Designing a minibinder against a Pseudoalteromonas S24/S26 peptidase domain

The target is a Peptidase S24/S26A/S26B/S26C domain-containing protein from Pseudoalteromonas, and the sequence may cover one domain of it. The surface to be covered has three parts. One is a strand, S110 to H116, whose backbone can pair with a strand from a partner. Beside it is a short helix carrying V19, G21, L22 and K25, mostly greasy or small but ending in a positive charge. The third part is loops, including H17 and G18, V43, and the acidic E60.

MLDSNFNKADLYLDLPHGVSGLIEKNKNATFYGIASGRSMEGVGIFDGDLLMIDRSLSVEPGDVIVAVLNGQYVCKIADLKNNLLLSASDEYGPYKLKEGDEFTLEGVVSSSVRMHRGNIKDTI Target sequence ends the line above; the 79-residue starting minibinder follows.Starting binder: DEEDEEDYYIYFERIIGNHLVIRVYERRKGEDALELIIEIDIRTKGKSDEEIEELKEEYKEFFSAFFGGENSKIEFEAE

A model of the two together, with the target as the first chain:
């Protein structure tokens, strides 16, 4: 049902130096991580994508968010008025937040970067 | 074609709905094919036309500095 599809990353330890410039240009209030899995392909987020999360944005219905659900980071489409976390794939159904769940909103995905393999910029 | 001895990059940008999509292609020196190496999807919901133009210029400046070095060349295209 729900897959874990986000891994938080440290800017100085886990990313190629070239990508760090993009993060600094976008916002000081953001953090980032790596998407995993296939549940968000319908909104253009694929396994291995770098996601930039803006903590200053208020969540609106239909936003893509990153949250911690029961100790695990997840990336989903928000429908919080109905206590739903939605996927963007035919293979994954909605997750209903239930009593006892620990849920902490981390922020709204503001952009994503896909880097293809064989990138010589990783060695600079 | 007179500069086939350096890496060559093309930057494309396109607006689709509430998304600014940027694609960067690379052709390594001595090769014929362009390969897609970077895709960026920026969510523009709620941004003004002026904010979007500023974003475009910031990304062009970034890629110009990153790929426009001594051994590489970058060109910028729309759509």
């Amino acid at each position: 049902m729900l897959d874990s599809n986000f891994n938080k990353a440290d800017l100085y330890l886990d990313l190629p130096h070239g990508v760090s410039g993009l993060i600094e240009k976008n916002k000081n209030a953001t953090f980032y991580g790596i998407a995993s899995g296939r549940s968000m392909e319908g909104v253009g987020i694929f396994d291995g994508d770098l996601l930039m999360i803006d903590r200053s944005l208020s969540v609106e219905p239909g936003d893509v968010i990153v949250a911690v659900l029961n100790g695990q980071y997840v990336c989903k489409i928000a429908d919080l008025k109905n206590n739903l976390l939605l996927s963007a794939s035919d293979e994954y159904g909605p997750y209903k937040l239930k009593e006892g769940d620990e849920f902490t909103l981390e922020g709204v995905v503001s952009s994503s970067v896909r880097m293809h393999r064989g990138n010589i910029k990783d060695t600079i | 074609d007179e500069e086939d001895e350096e890496d060559y990059y093309i930057y494309f940008e396109r607006i689709i709905g509430n998304h600014l999509v940027i694609r960067v292609y690379e052709r390594r020196k001595g090769e014929d094919a362009l390969e897609l190496i970077i895709e960026i999807d920026i969510r523009t919901k709620g941004k003004s036309d002026e904010e979007i133009e500023e974003l475009k210029e910031e990304y062009k400046e970034f890629f110009s500095a990153f790929f426009g070095g001594e051994n590489s060349k970058i060109e910028f295209e729309a759509e």

In the starting design, binder strand 3 (L36 to R43) runs alongside the target strand. Backbone hydrogen bonds link I37 to H116, E39 to R114, D41 to S112 and R43 to S110. The side chain of E39 also forms a salt bridge with R114, and K45 forms one with E60. From binder helix 1, Y59, F62 and F66 cover the target's helix and the loop before it. Everything described here, poses and outcomes alike, is what a structure prediction model expects, not a measurement, and real binding may differ.

Each round changes the best design so far, called the incumbent. A change is carried forward only if it beats the incumbent.

Round 1. The changes are Y9L in strand 1, I40N in strand 3 and F62M in helix 1. Together they are predicted to bind far worse, so the incumbent stays. In the incumbent, I40 packs against the target's L22 and V113, and F62 covers G18, G21 and L22, while Y9 has no steady target contact. With all three changed, the model can no longer place the binder with confidence. Polar asparagine is a poor match for greasy L22 and V113, which may contribute, but the three changes are not separated.

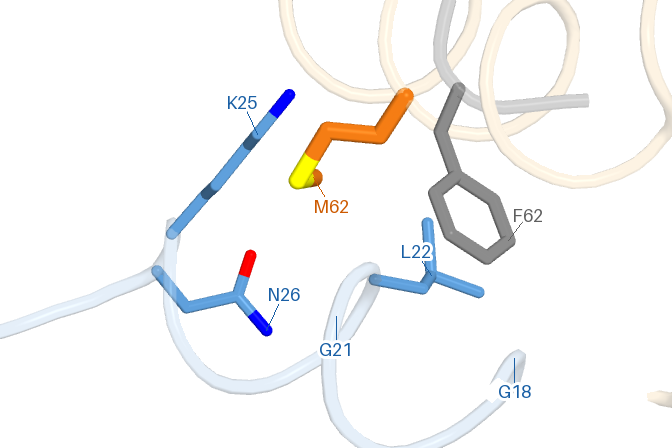
Close-up of F62M near the target's G18, G21, L22, K25 and N26, with the old side chain in gray, the new one in orange and the target's residues in blue. Each close-up shows one of several predicted models, with close polar atoms joined by dashes; the text goes by what most predictions agree on, which may be fewer bonds.

Round 2. Next come I37L and I40L in strand 3, with E58R in helix 1. The trio underperforms the incumbent in silico by a wide margin and is dropped. L37 keeps its backbone hydrogen bond to H116 and adds packing on the target's R117, and L40 still packs on L22 and V113. At position 58, a glutamate that hardly meets K25 becomes an arginine close to it. Two positive charges repel, which is a possible reason, though the round cannot isolate it.

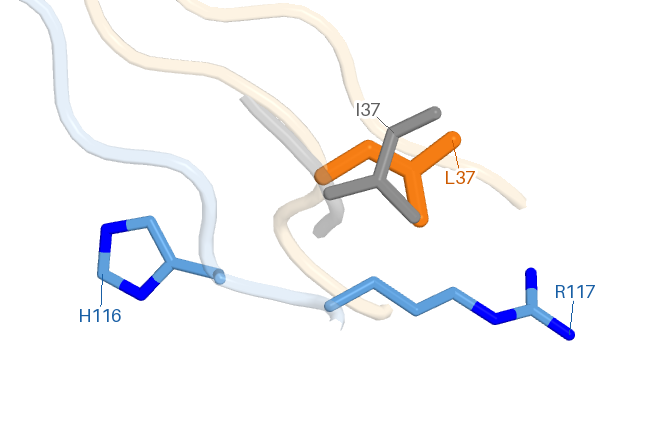
Close-up of I37L beside the target's H116 and R117.

Round 3. The changes are E39D in strand 3, and L55M and E61R in helix 1. This design is predicted to bind worse than the incumbent, which remains in place. E39 holds R114 through a backbone hydrogen bond and a salt bridge, and also hydrogen-bonds to H116. D39 keeps only the backbone bond. Aspartate is one carbon shorter, so it may not reach as well. Positions 55 and 61 have no steady target contact before or after, but their share in the result is untested.

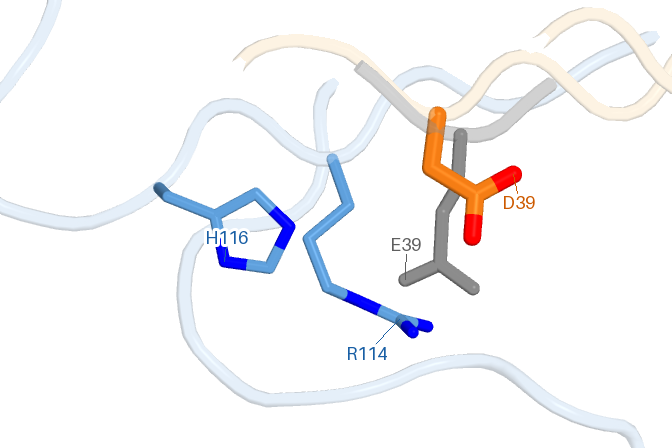
Close-up of E39D beside the target's R114 and H116.

Round 4. A single change, Y9D, replaces an aromatic ring in strand 1 with a small acid. The variant is predicted to bind worse, and the incumbent is kept. Neither Y9 nor D9 has a steady target contact. Elsewhere the model even adds contacts: K45 forms a salt bridge with the target's D63, and E58 packs on K25 and forms a salt bridge with it. The contacts therefore do not explain the drop.

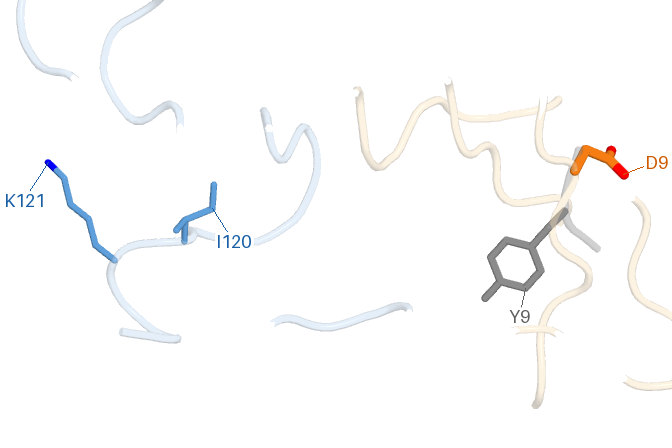
Close-up of Y9D, with the target's I120 and K121 drawn.

Round 5. Another single change, D1S, swaps a charged residue for a small polar one in the loop at the binder's start. It outperforms the incumbent in silico and becomes the new incumbent. Position 1 does not steadily touch the target in either design. The one contact gained is a salt bridge between K45 and D63, in addition to the one with E60. That same bridge appeared in round 4 alongside a poorer result, so it cannot be the whole explanation.

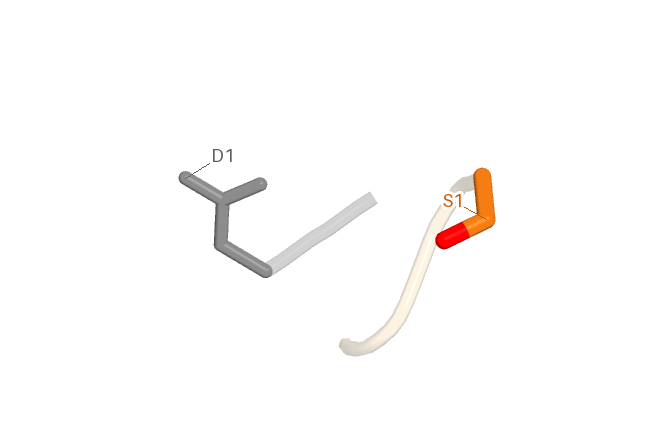
Close-up of D1S, with the old binder laid onto the new pose and no target residue close enough to be drawn.

Round 6. The change is K47F, in the loop after strand 3. It is predicted to bind far worse, and the incumbent holds. Position 47 touches no target residue steadily, yet the whole pose shifts. R43 gives up its side-chain hydrogen bond to the backbone of V43 and forms a salt bridge with D63, while K45 loses its own bridge to D63. F62 moves from G21 to V19. A large greasy ring in place of a charged chain may disturb this loop, but that is only an inference.

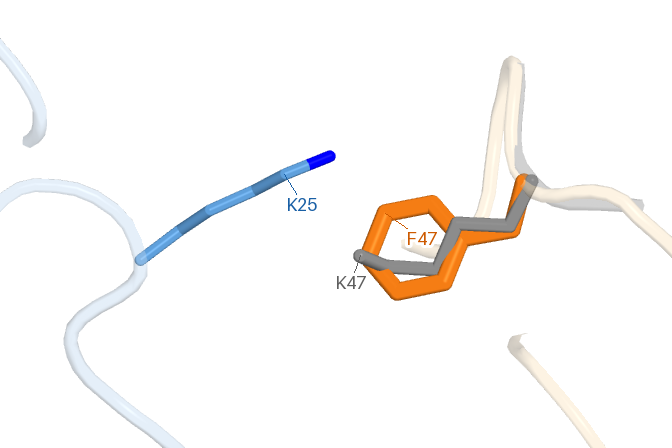
Close-up of K47F, with the old binder laid onto the new pose and the target's K25 drawn.

Round 7. D41N, in the middle of strand 3, is tried alone. The variant underperforms in silico by a wide margin, and the incumbent is unchanged. D41 bonds to S112 through its backbone, a contact asparagine could in principle make too, yet the model loses confidence in the pose. The two side chains are close in size and differ mainly in charge, so the negative charge may matter here. The listed contacts do not show how.

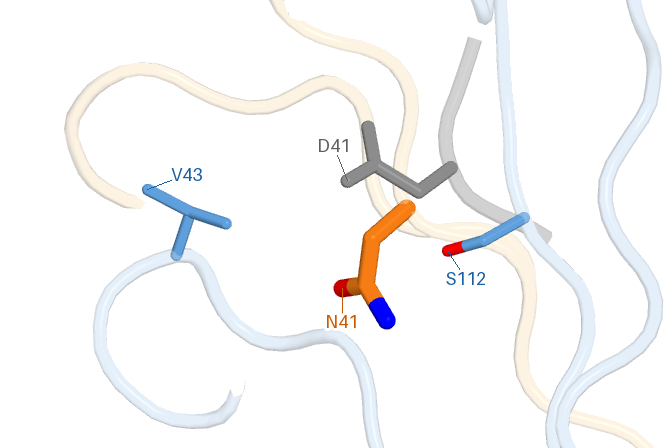
Close-up of D41N beside the target's V43 and S112.

Round 8. The changes are L36Q and I37L in strand 3, plus E58Q in helix 1. The combination is predicted to bind far worse and goes no further. On contacts alone this is puzzling. Q36 still packs on H116 and adds a hydrogen bond to it, L37 keeps what I37 had, Q58 hydrogen-bonds to K25, and I38 now packs on V113. The one listed loss is R43's side-chain hydrogen bond to the backbone of V43, which seems too little to account for so large a drop.

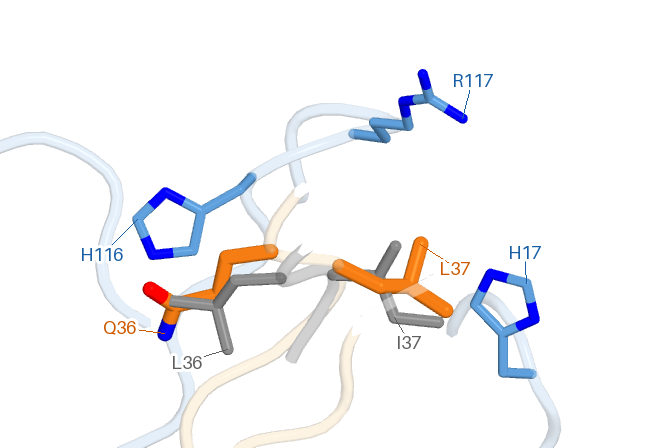
Close-up of L36Q and I37L beside the target's H17, H116 and R117.

Round 9. Here I37M and E39P alter strand 3, and F62I alters helix 1. The result is predicted to bind far worse, leaving the incumbent as it was. I37 and E39 both pair with the target strand through their backbones, E39 adds its salt bridge to R114, and F62 packs on G21 and L22. None of this is confidently placed afterward. Proline generally fits badly in a paired strand and carries no charge to offer R114, so E39P is a plausible contributor, though not a proven one.

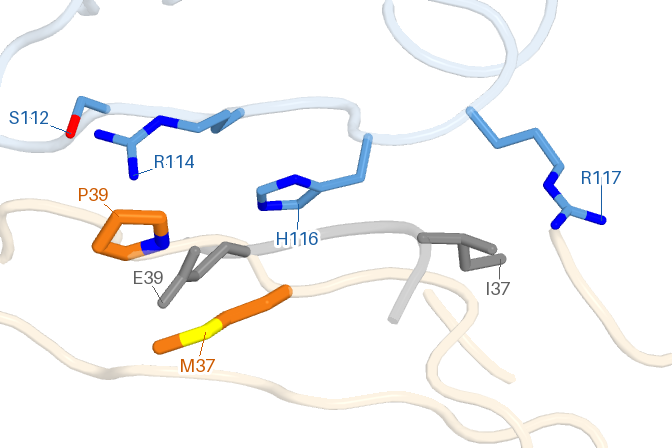
Close-up of I37M and E39P, with the variant laid onto the earlier design's pose and the target's S112, R114, H116 and R117 drawn.

Round 10. The changes are D41E in strand 3, K45E in the loop after it and E58H in helix 1. In silico they underperform the incumbent badly, and it stays. K45 had salt bridges to both E60 and D63, and D41 had its backbone bond to S112; the model now finds no reliable pose. Putting a negative glutamate where lysine faced two acids should cause repulsion, a likely part of the problem. The effect of D41E cannot be read separately.

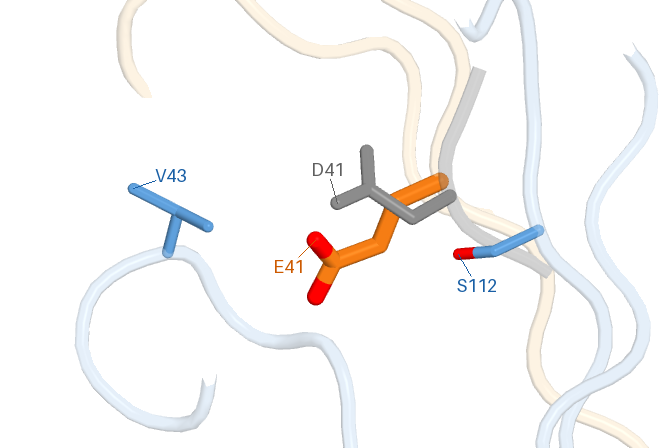
Close-up of D41E, with the variant laid onto the earlier design's pose and the target's V43 and S112 drawn.

Round 11. One change, F66K, replaces an aromatic ring with a long charged chain in helix 1. It is predicted to bind better than the incumbent and takes its place. F66 packs on the target's H17 and G18. K66 keeps that packing and adds a side-chain hydrogen bond to the backbone of H17. Elsewhere, E31 gains a salt bridge with R117, and I38 stops packing on M115. A greasy ring does not seem to be needed at this spot, and a charged chain may suit it better.

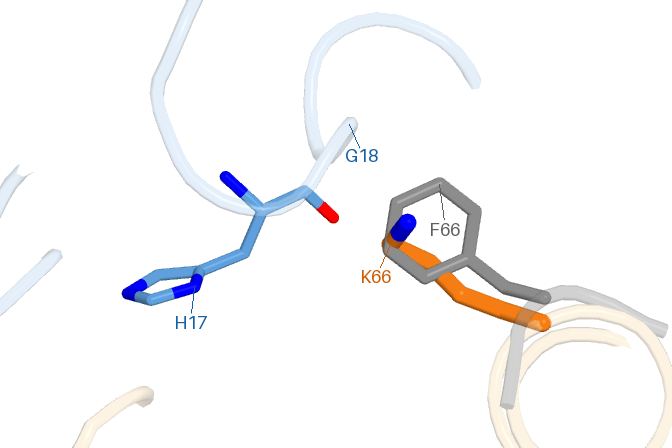
Close-up of F66K beside the target's H17 and G18.

Round 12. The change is R28M, in a loop of the binder. It is predicted to bind about as well as the incumbent, so it is not carried forward. R28 packs on R117 despite sharing its positive charge, while M28 makes only slight contact. The salt bridge between E31 and R117 also disappears. Relief from the like charges may roughly offset the lost contacts.

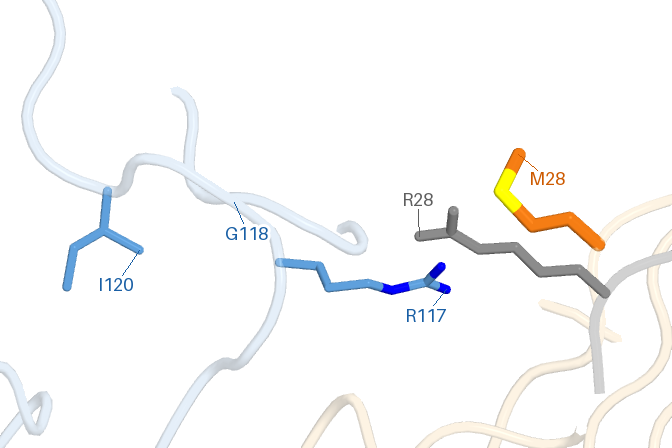
Close-up of R28M near the target's R117, G118 and I120.

Round 13. E35L and I40K change strand 3, and E61R changes helix 1. The set is predicted to bind far worse and is set aside. E35 packs on R117 and forms a salt bridge with it, I40 packs on V113, and E61 has no steady contact. After the changes the pose is no longer trustworthy. A charged lysine is a poor partner for greasy V113, which may be part of the reason, but the changes are not tested apart.

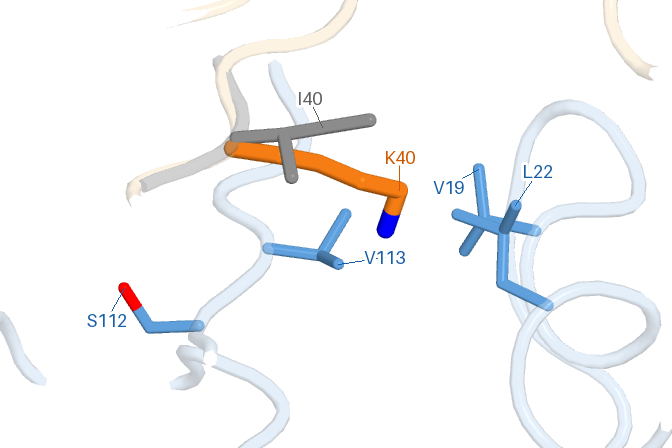
Close-up of I40K, with the variant laid onto the earlier design's pose and the target's V19, L22, S112 and V113 drawn.

Round 14. The changes are E26N in strand 2, E31L in a loop and E35K in strand 3. This variant underperforms in silico by a large margin, and the incumbent remains. All three glutamates had salt bridges with R117. N26 keeps a hydrogen bond to it, L31 has no steady contact, and K35 scarcely meets it. R28 no longer packs on R117, and E39 loses its hydrogen bond to H116. New contacts, I38 with M115, K45 with the backbone of P61 and F62 with G18, do not make up for this. Lysine brings a positive charge toward positive R117, a possible cause among the three.

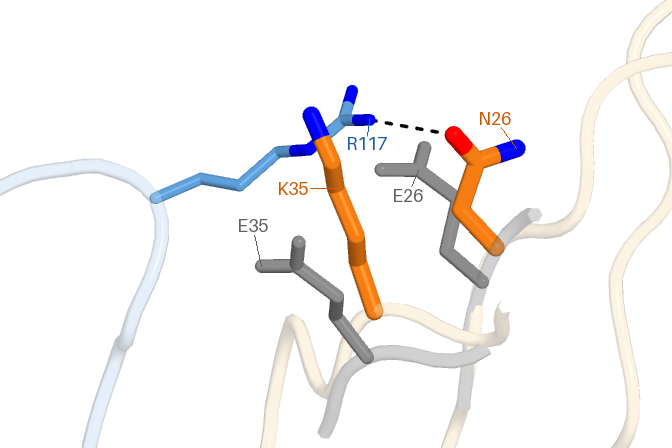
Close-up of E26N and E35K beside the target's R117.

Round 15. L36I and D41A in strand 3 are combined with F62M in helix 1. They are predicted to bind far worse, and the incumbent is retained. L36 had packed on H116, D41 had bonded to S112 through its backbone, and F62 had packed on G21, L22 and K25. No confident placement survives. Methionine lacks the flat aromatic ring of phenylalanine, which may matter against the target's helix, but any of the three could be responsible.

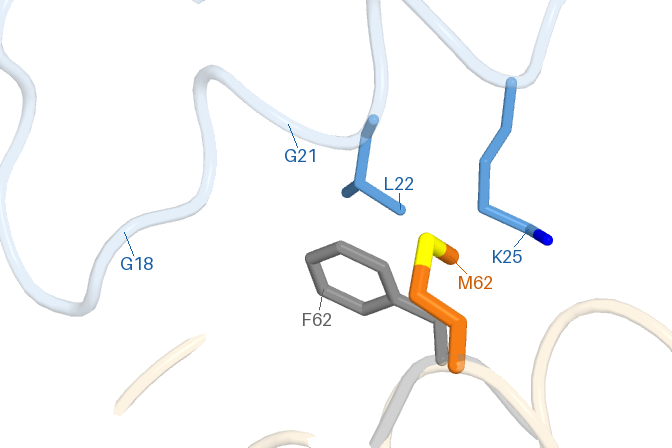
Close-up of F62M, with the variant laid onto the earlier design's pose and the target's G18, G21, L22 and K25 drawn.

Round 16. The changes are E31D in a loop, I42H in strand 3 and K66E in helix 1. Together they outperform the incumbent in silico and replace it. H42 still packs on S111, as I42 did. E66 packs on G18 but gives up the contacts with H17, and D31 no longer reaches R117. The salt bridges from E26 and E35 to R117 are lost as well, along with R28's packing. The contacts do not explain the gain, and no single change can be credited.

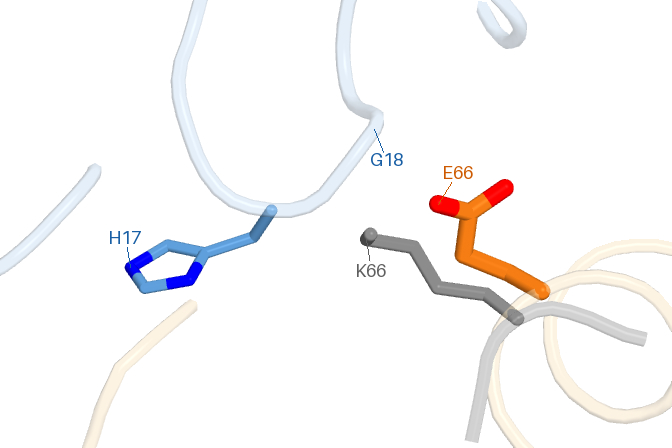
Close-up of K66E beside the target's H17 and G18.

The best design is therefore the one from round 16. It differs from the start by D1S, E31D, I42H and F66E, and is predicted to bind far better than the starting design.

Final binder: SEEDEEDYYIYFERIIGNHLVIRVYERRKGDDALELIIEIDHRTKGKSDEEIEELKEEYKEFFSAEFGGENSKIEFEAE

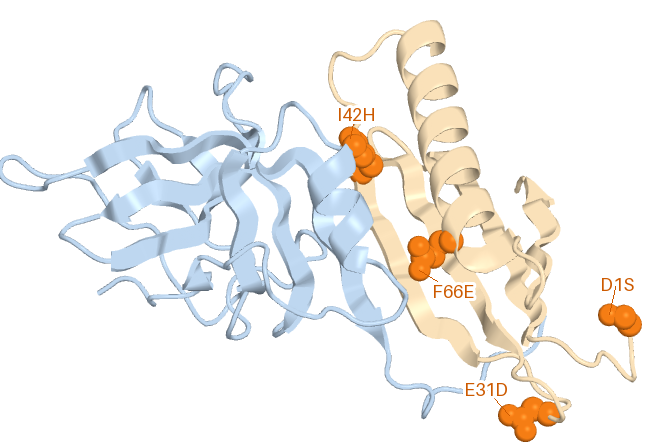
The whole final complex, with the target in pale blue, the binder in pale orange and the side chains that differ from the start shown as orange spheres.

What this target wants from a binder, as far as the predictions go, is first a strand that pairs with S110 to H116. In the final design I37, E39, D41 and R43 do this through their backbones. At position 39 they favor glutamate, which also reaches R114 and H116; aspartate and proline both came in losing sets. Position 41 favors aspartate: asparagine alone was costly, and glutamate and alanine fell in mixed rounds. Position 40 should probably stay greasy to meet V113, though isoleucine was only ever replaced alongside other changes.

Against the target's helix, an aromatic side chain at 62 is the safer choice, since methionine and isoleucine appeared only in losing combinations. Y59 packs on L22 and was never varied. Position 45 calls for a positive chain to meet E60 and D63. Position 66 is more open: lysine helped alone, and glutamate was part of a later gain.

The main things to avoid are positive charges facing K25 or R117, negative ones facing E60 and D63, and a bulky greasy residue at 47. Salt bridges to R117 look optional, since the final design lacks them. Residues away from the interface deserve care too: D1S helped and Y9D hurt, with no direct contact to explain either.